# Editing a minibinder against a Kordiimonadaceae histidine phosphatase family protein

The target was a histidine phosphatase family protein from Kordiimonadaceae.

Target sequence: MKTLYFLRHAKSDWSDFSAPDYQRPLNDRGRRACLKIGRAMSRLSIEPQMVLCSTAVRAEETLDRVMEAGGLDWQVTPENGLYGAGAGRILSLVRQQPDSLNSLMLVGHNPGFQDLVIGLSGGESDAGMLDRVMRKLPTGAFAEITFDVPTFREIGLGDGTLTRFIKPKDKTMV

Starting binder: MSAEIAYALFLIRALLYFGASPEEYERYRERLIEIARSGDEEEMERFAEELRREGRRYFEKFYERQ

Co-folded model of the target and the binder:
Amino acid sequence: MKTLYFLRHAKSDWSDFSAPDYQRPLNDRGRRACLKIGRAMSRLSIEPQMVLCSTAVRAEETLDRVMEAGGLDWQVTPENGLYGAGAGRILSLVRQQPDSLNSLMLVGHNPGFQDLVIGLSGGESDAGMLDRVMRKLPTGAFAEITFDVPTFREIGLGDGTLTRFIKPKDKTMV
Amino acid sequence: MSAEIAYALFLIRALLYFGASPEEYERYRERLIEIARSGDEEEMERFAEELRREGRRYFEKFYERQ
Repeated sequence: MKTLYFLRHAKSDWSDFSAPDYQRPLNDRGRRACLKIGRAMSRLSIEPQMVLCSTAVRAEETLDRVMEAGGLDWQVTPENGLYGAGAGRILSLVRQQPDSLNSLMLVGHNPGFQDLVIGLSGGESDAGMLDRVMRKLPTGAFAEITFDVPTFREIGLGDGTLTRFIKPKDKTMV
Repeated sequence: MSAEIAYALFLIRALLYFGASPEEYERYRERLIEIARSGDEEEMERFAEELRREGRRYFEKFYERQ
């Protein structure tokens, strides 16, 4: 069994029009959301064996704050290939991961994240959860997809089961 | 609603999301309604299989541009 986690970076600050997009930081709402996300990851016992994080400042800041808030000690590898990546590039990166790895978290951006989550989700997925992802994968959203395959290379479109989808604004805490 | 019906509806909406025409979407949606009303589970399975094949075709085109 292989598990993919997707974490879209938290809400970012648009107030500085002259700053490069790459360096755009989180805003106050985004930072508060990271507290909620990190506590949820701890409560749900989310334990990726590896985290690939976009090198954008907002993605790195999201991951750092989430890990701090949840007391999490995940293994993190910066991955520039996630910055602005489309679903095809993200899937290619996932398929290159070692066979010994069973769980992987990606921290990154839309539309690639939403597109790929939609594309990977198969018929065992909860219908309500699929509907919510189709409408929006917002900033700070977290998705968990499982695959009954022995390697990441075998992951294909429609092969996964969307098992979790949570957002900072969700009223229900697991 | 059965899990197969719910997933077929998701696939039809995903086709539109990835570039199918509104006319194509409506044709699939009408077929889903007919099959669901009939209660024919084997026809539903065949239809879902067709939708998965179409989904792969649209995703391949979409992903090749990524």

Every structure and outcome here was computed, and no binding was measured.

## 1. Tyr7 to Ala

Tyr7, in the binder's first helix, hydrogen-bonded to the backbone of target Ser121 and lay against Gly122 and Gly123. Following its edit to Ala, predicted binding was far worse than for the starting design, which remained the current lead. The mutant could not be placed reliably on the target. A methyl group probably could not cover the flat glycine loop as a ring had.

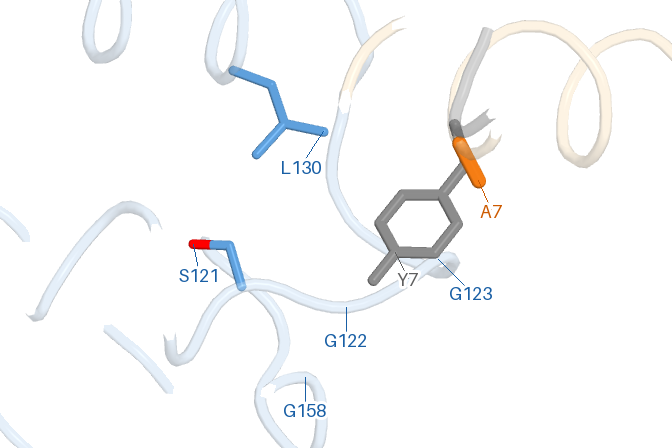
Tyr7 to Ala, overlaid on the earlier pose near target Ser121, Gly122 and Gly123, with the old side chain gray, the new one orange and target residues blue. The close-ups each come from a single predicted structure, whose polar contacts are dashed; some don't hold up in repeat predictions, and the text doesn't count them.

## 2. Phe18 to Asp

Binder Phe18, in the first helix, rested on target Ile118. Asp in its place was marked as probably a far worse binder than the current lead. No trustworthy pose emerged. The edit likely traded a hydrophobic contact for a charge that was costly to bury, close to the target's own acidic Asp115.

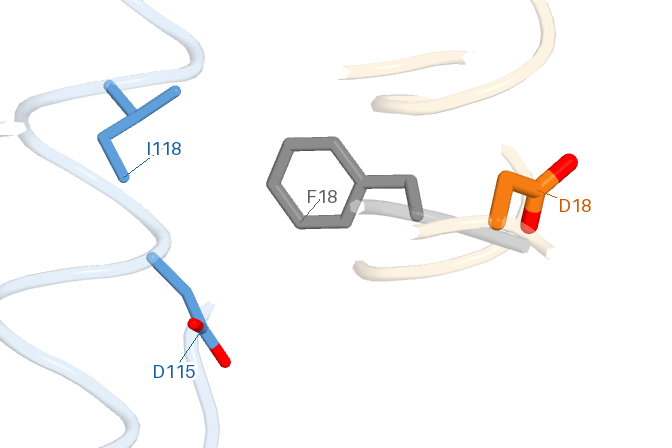
Phe18 to Asp, overlaid on the earlier pose beside target Asp115 and Ile118.

## 3. Ala14 to Val

Ala14, in the same binder helix, only grazed target Ile118 and Met134. The mutant with Val there was expected to bind less avidly than the current lead. Its position on the target was uncertain, so contacts offered no explanation. A branched side chain may have been too bulky where the helix approached the target.

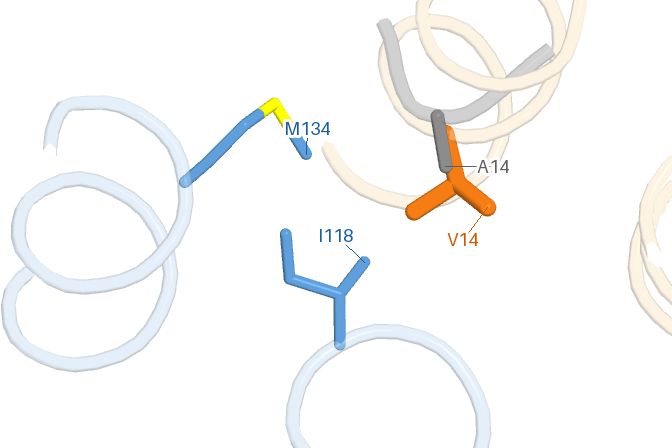
Ala14 to Val, with target Ile118 and Met134.

## 4. Arg13 to Ile

Arg13, in the binder's first helix, formed a salt bridge with target Asp131 and leaned on Met134. The mutant carrying Ile fell far short of the current lead in predicted binding. It had no dependable pose. Ile offered hydrophobic surface but neither the charge nor the reach to pair with Asp131, which probably accounted for the drop.

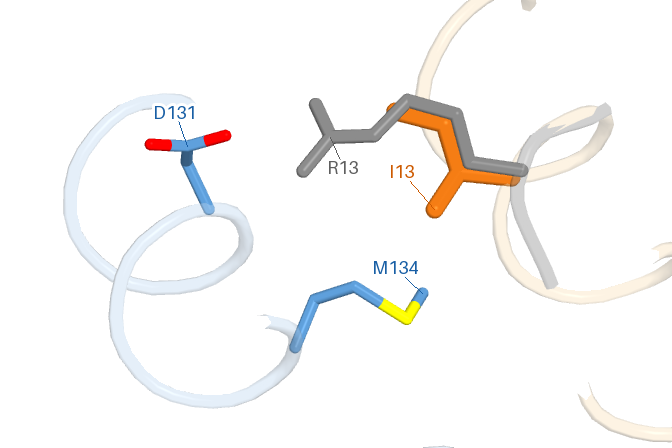
Arg13 to Ile, overlaid on the earlier pose beside target Asp131 and Met134.

## 5. Ala20 to Gly

Ala20 sat in the loop after the binder's first helix and made no lasting contact with the target. With Gly there, the binder was predicted to bind far more weakly. The complex could not be modelled with confidence, and no direct contact explained the loss. Added flexibility may have loosened the loop and the adjoining helix end.

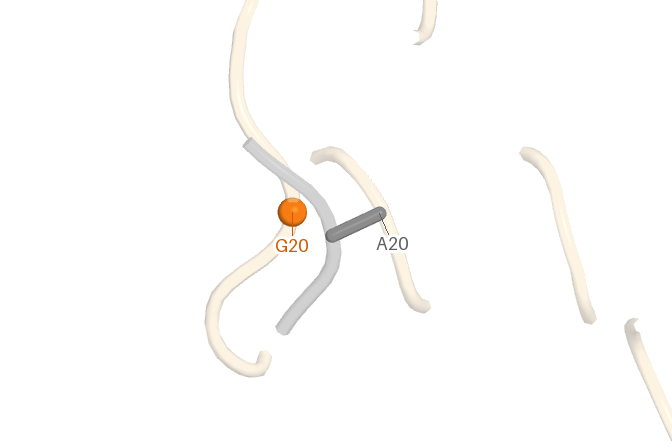
Ala20 to Gly, overlaid on the earlier pose, with no target residue near enough to draw.

## 6. Gly55 to Arg

Gly55, in the binder's third helix, had no persistent partner on the target. The edit to Arg greatly strengthened predicted binding, and this mutant became the current lead.

Arg55 hydrogen-bonded to the backbone of target Ser121. Binder Arg56 also settled against Leu157, and Phe59 reached Ala87. A long hydrogen-bond donor seemed well suited to exposed backbone carbonyls, and replacing a glycine may also have steadied the helix. These contributions could not be separated.

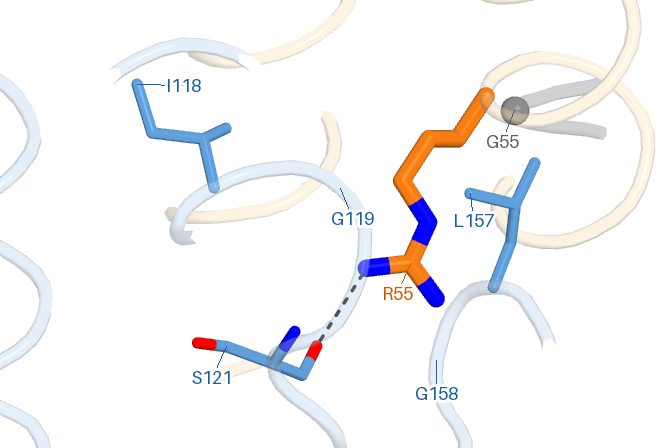
Gly55 to Arg, with target Ile118, Gly119, Ser121, Leu157 and Gly158.

## 7. Ala14 to Met

In the current lead, now carrying Arg55, binder Ala14 still just brushed target Ile118 and Met134. Following its edit to Met, predicted binding was worse than the current lead's.

Met14 packed against Ile118, but binder Tyr7 and Arg55 lost their hydrogen bonds to the Ser121 backbone, and Phe59 left Gly119. The longer side chain probably made room for itself by shifting the binder.

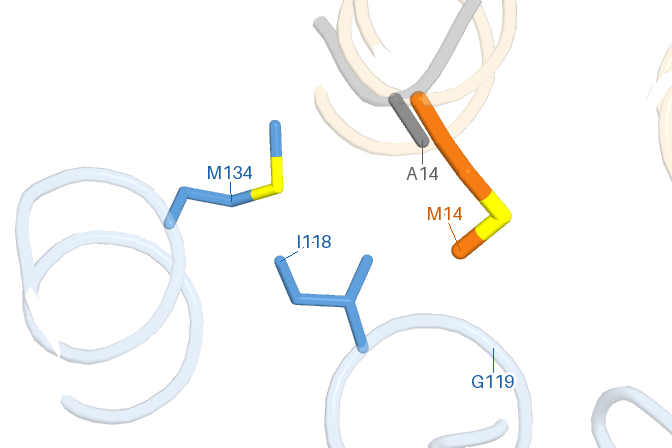
Ala14 to Met, with target Ile118, Gly119 and Met134.

## 8. Ala14 to Val, with Arg55 present

Val was tried again in place of binder Ala14 and its light contact with target Ile118 and Met134. The result was probably a worse binder than the current lead.

Val14 pressed against both target residues, while binder Phe10 came off Ile118, and Tyr7 and Arg55 no longer bonded to Ser121. As with Met, closer local packing apparently cost the fit of the surrounding residues.

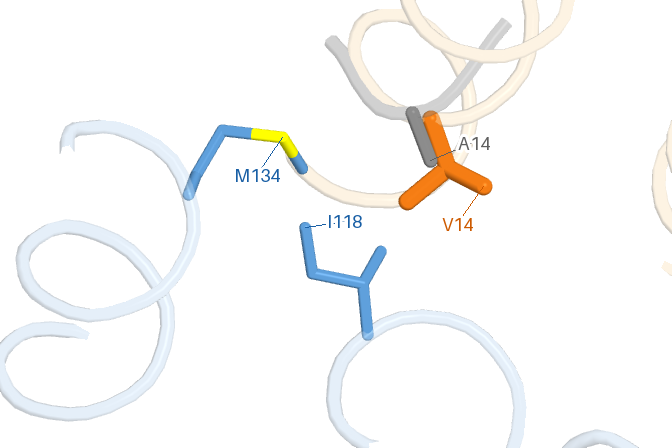
Ala14 to Val in the Arg55 design, with target Ile118 and Met134.

## 9. Phe59 to Tyr

Phe59, in the binder's third helix, touched target Ala87, Gly119 and Leu157. The mutant with Tyr was expected to bind far less avidly than the current lead.

Tyr59 kept Gly119 and Leu157 but lost Ala87, and binder Tyr7 lost its hydrogen bond to Ser121. The added hydroxyl found no partner on the target, so it was probably a poor fit for this nonpolar patch.

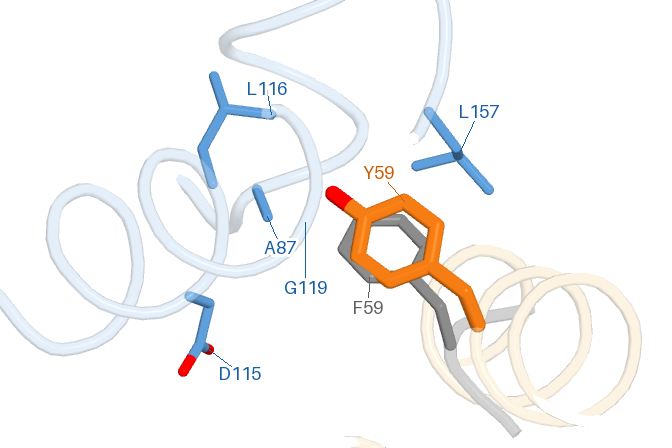
Phe59 to Tyr, with target Ala87, Asp115, Leu116, Gly119 and Leu157.

## 10. Phe10 to Tyr

Phe10, in the binder's first helix, nestled among target Ile118, Ser121, Leu130 and Met134. The mutant carrying Tyr underperformed the current lead by a wide margin in predicted binding.

Tyr10 hydrogen-bonded to the Ile118 backbone, and binder Tyr7 gained a bond to the Gly123 backbone. The new ring stayed on Leu130 and Met134 but no longer packed against Ile118 or Ser121. The extra hydrogen bonds apparently did not repay burying a hydroxyl and disturbing a snug hydrophobic fit.

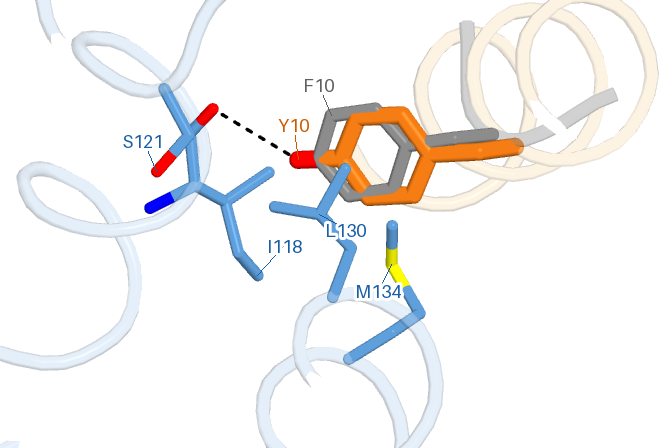
Phe10 to Tyr, with target Ile118, Ser121, Leu130 and Met134.

## 11. Phe18 to Tyr

Binder Phe18 lay against target Asp115 and Ile118 in the current lead. Following its edit to Tyr, the binder was predicted to bind more weakly.

Tyr18 hydrogen-bonded to the backbone of Asp115 and Gly119 in place of that packing, and binder Phe59 lost touch with Gly119. Together with the Asp mutant, this suggested that the position needed nonpolar contact more than polar groups.

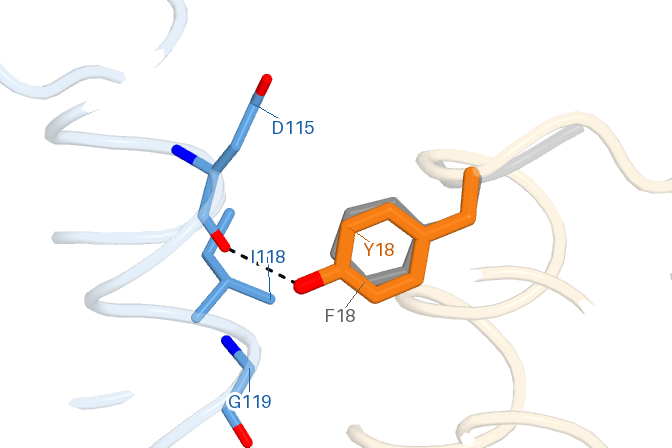
Phe18 to Tyr, with target Asp115, Ile118 and Gly119.

## 12. Tyr17 to Arg

Tyr17, in the binder's first helix, hydrogen-bonded to target Asp115 and packed against it, Ile118 and Met134. The edit to Arg strengthened predicted binding, and the mutant became the current lead, with Arg55 retained.

Arg17 formed a salt bridge with Asp115, hydrogen-bonded to Gln114, and lay along Gln114 and Ile118. Binder Phe59 shifted from Gly119 to Gly88. Pairing a positive charge with Asp115, while the aliphatic stem still covered Ile118, likely outweighed the lost Met134 contact.

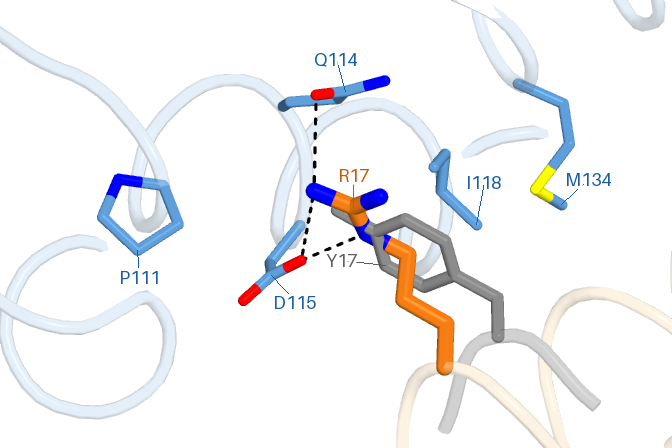
Tyr17 to Arg, with target Pro111, Gln114, Asp115, Ile118 and Met134.

## 13. Ala14 to Tyr

Binder Ala14, still only skimming target Ile118 and Met134, was edited to Tyr. Predicted binding was far worse than for the current lead.

Tyr14 packed against Ile118 and Gly119. Binder Phe10 lost Ser121, Phe18 lost Gly119, and Arg55 lost a hydrogen bond that it made to the Ile118 backbone in the current lead. The largest side chain tried here had the largest cost, consistent with a tight space.

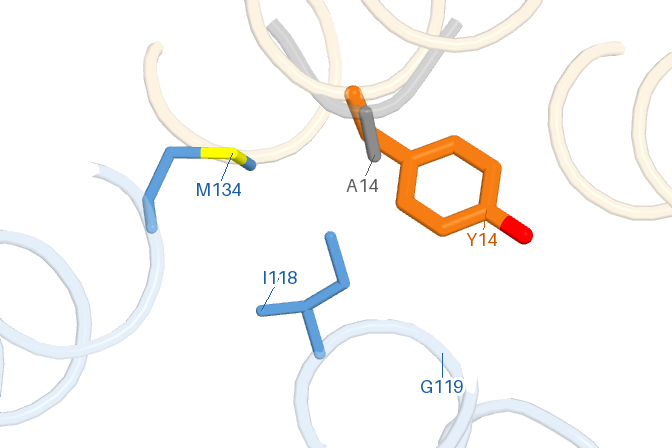
Ala14 to Tyr, with target Ile118, Gly119 and Met134.

## 14. Arg13 to Lys

Binder Arg13 still paired with target Asp131 and rested on Met134. The edit to Lys was marked as probably neutral for binding, and the current lead was kept.

Lys13 preserved the salt bridge and the packing, though binder Arg55 lost its bond to the Ile118 backbone. Set beside the Ile mutant, this implied that a positive charge on a long stem mattered more than arginine's particular head group.

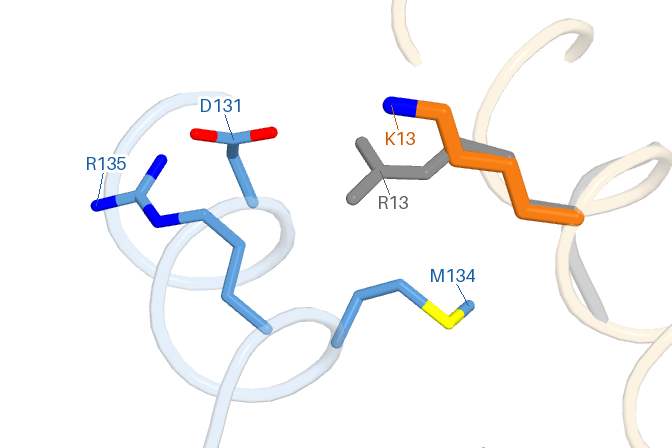
Arg13 to Lys, with target Asp131, Met134 and Arg135.

## 15. Tyr63 to Phe

Tyr63, in the binder's third helix, covered target Gly86, Ala87, Gly88 and Asp115, and hydrogen-bonded to Asp115. The mutant with Phe was expected to bind about as avidly as the current lead, which stayed in place.

Phe63 kept Ala87 and Gly88 and exchanged its other contacts for Leu116, Gly119 and Leu157. Binder Arg55 lost its bonds to the Ile118 and Ser121 backbone, and Arg56 left Leu157. Meanwhile Arg55 reached Gly158, Phe59 regained Gly119, and Phe62 met Asp115. The new packing may have offset the lost hydrogen bonds.

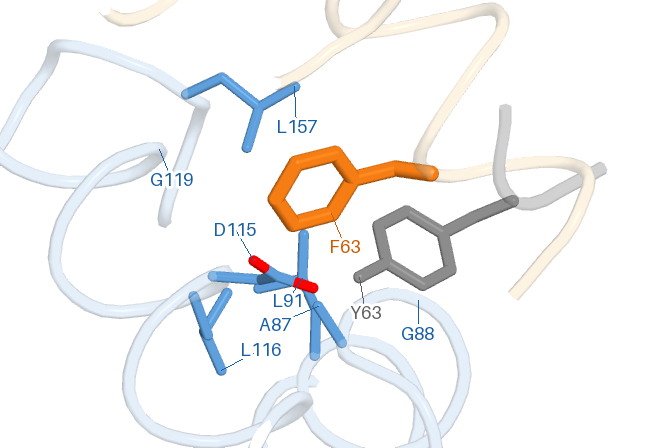
Tyr63 to Phe, with target Ala87, Gly88, Asp115, Leu116, Gly119 and Leu157.

## 16. Tyr7 to Phe

Binder Tyr7 hydrogen-bonded to the backbone of target Ser121 and lay on Gly122, Gly123 and Leu130. The mutant carrying Phe roughly matched the current lead in predicted binding and was not carried forward.

Phe7 kept the packing without the hydrogen bond, and binder Arg55 gained both packing and a backbone hydrogen bond at Gly119. Given the Ala result, the ring appeared to matter more than its hydroxyl. Losing that bond was therefore unlikely, by itself, to explain the drops at positions 14 and 59.

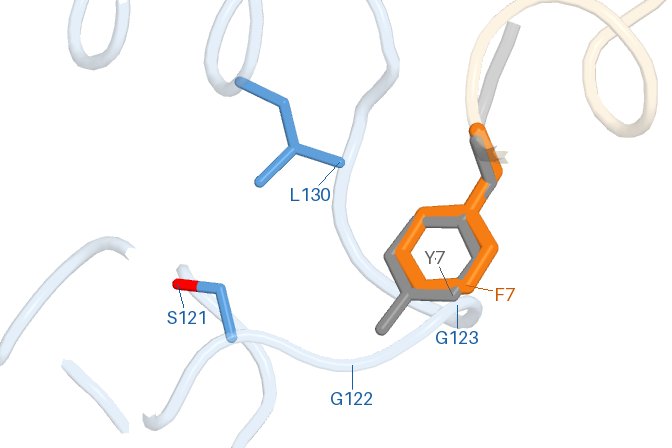
Tyr7 to Phe, with target Ser121, Gly122, Gly123 and Leu130.

## The best design and what the target favored

The best design came from mutant 12 and carried Gly55 to Arg and Tyr17 to Arg. It had a confidently modelled interface and far better predicted binding than the start.

Final binder: MSAEIAYALFLIRALLRFGASPEEYERYRERLIEIARSGDEEEMERFAEELRRERRRYFEKFYERQ

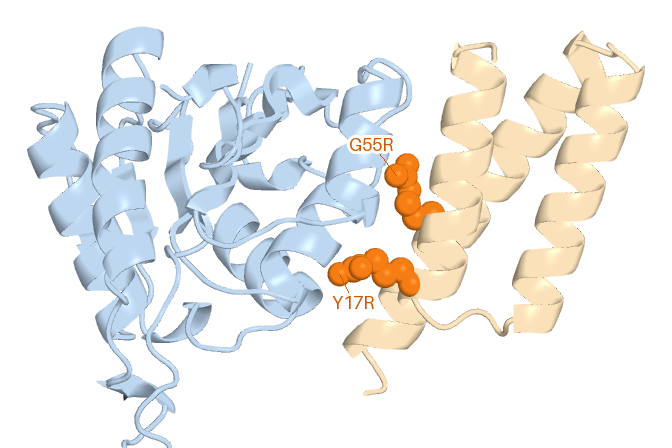
The final complex, with the target pale blue, the binder pale orange and the side chains that differ from the start as orange spheres.

The predictions favored a hydrophobic core of binder phenylalanines: Phe10 among target Ile118, Leu130 and Met134, Phe18 on Ile118 and Gly119, and Phe59 against Ala87, Gly88 and Leu157. Binder positions 7 and 63 accepted either Tyr or Phe, with their rings lying on the target's glycine-rich surfaces around Gly122 and Gly88.

Around that core, they favored long, positively charged side chains: Arg or Lys at binder position 13 for target Asp131, and Arg at 17 for Asp115 and Gln114. Arg at 55, reaching the target backbone at Ile118 and Ser121, brought the largest predicted gain.

They argued against adding a hydroxyl at binder positions 10, 18 or 59, even where it made new hydrogen bonds, and against an acid at 18. Removing the ring at 7 or the charge at 13 was also disfavored, as was Gly at loop position 20. At position 14, they favored the small Ala over every larger residue tried.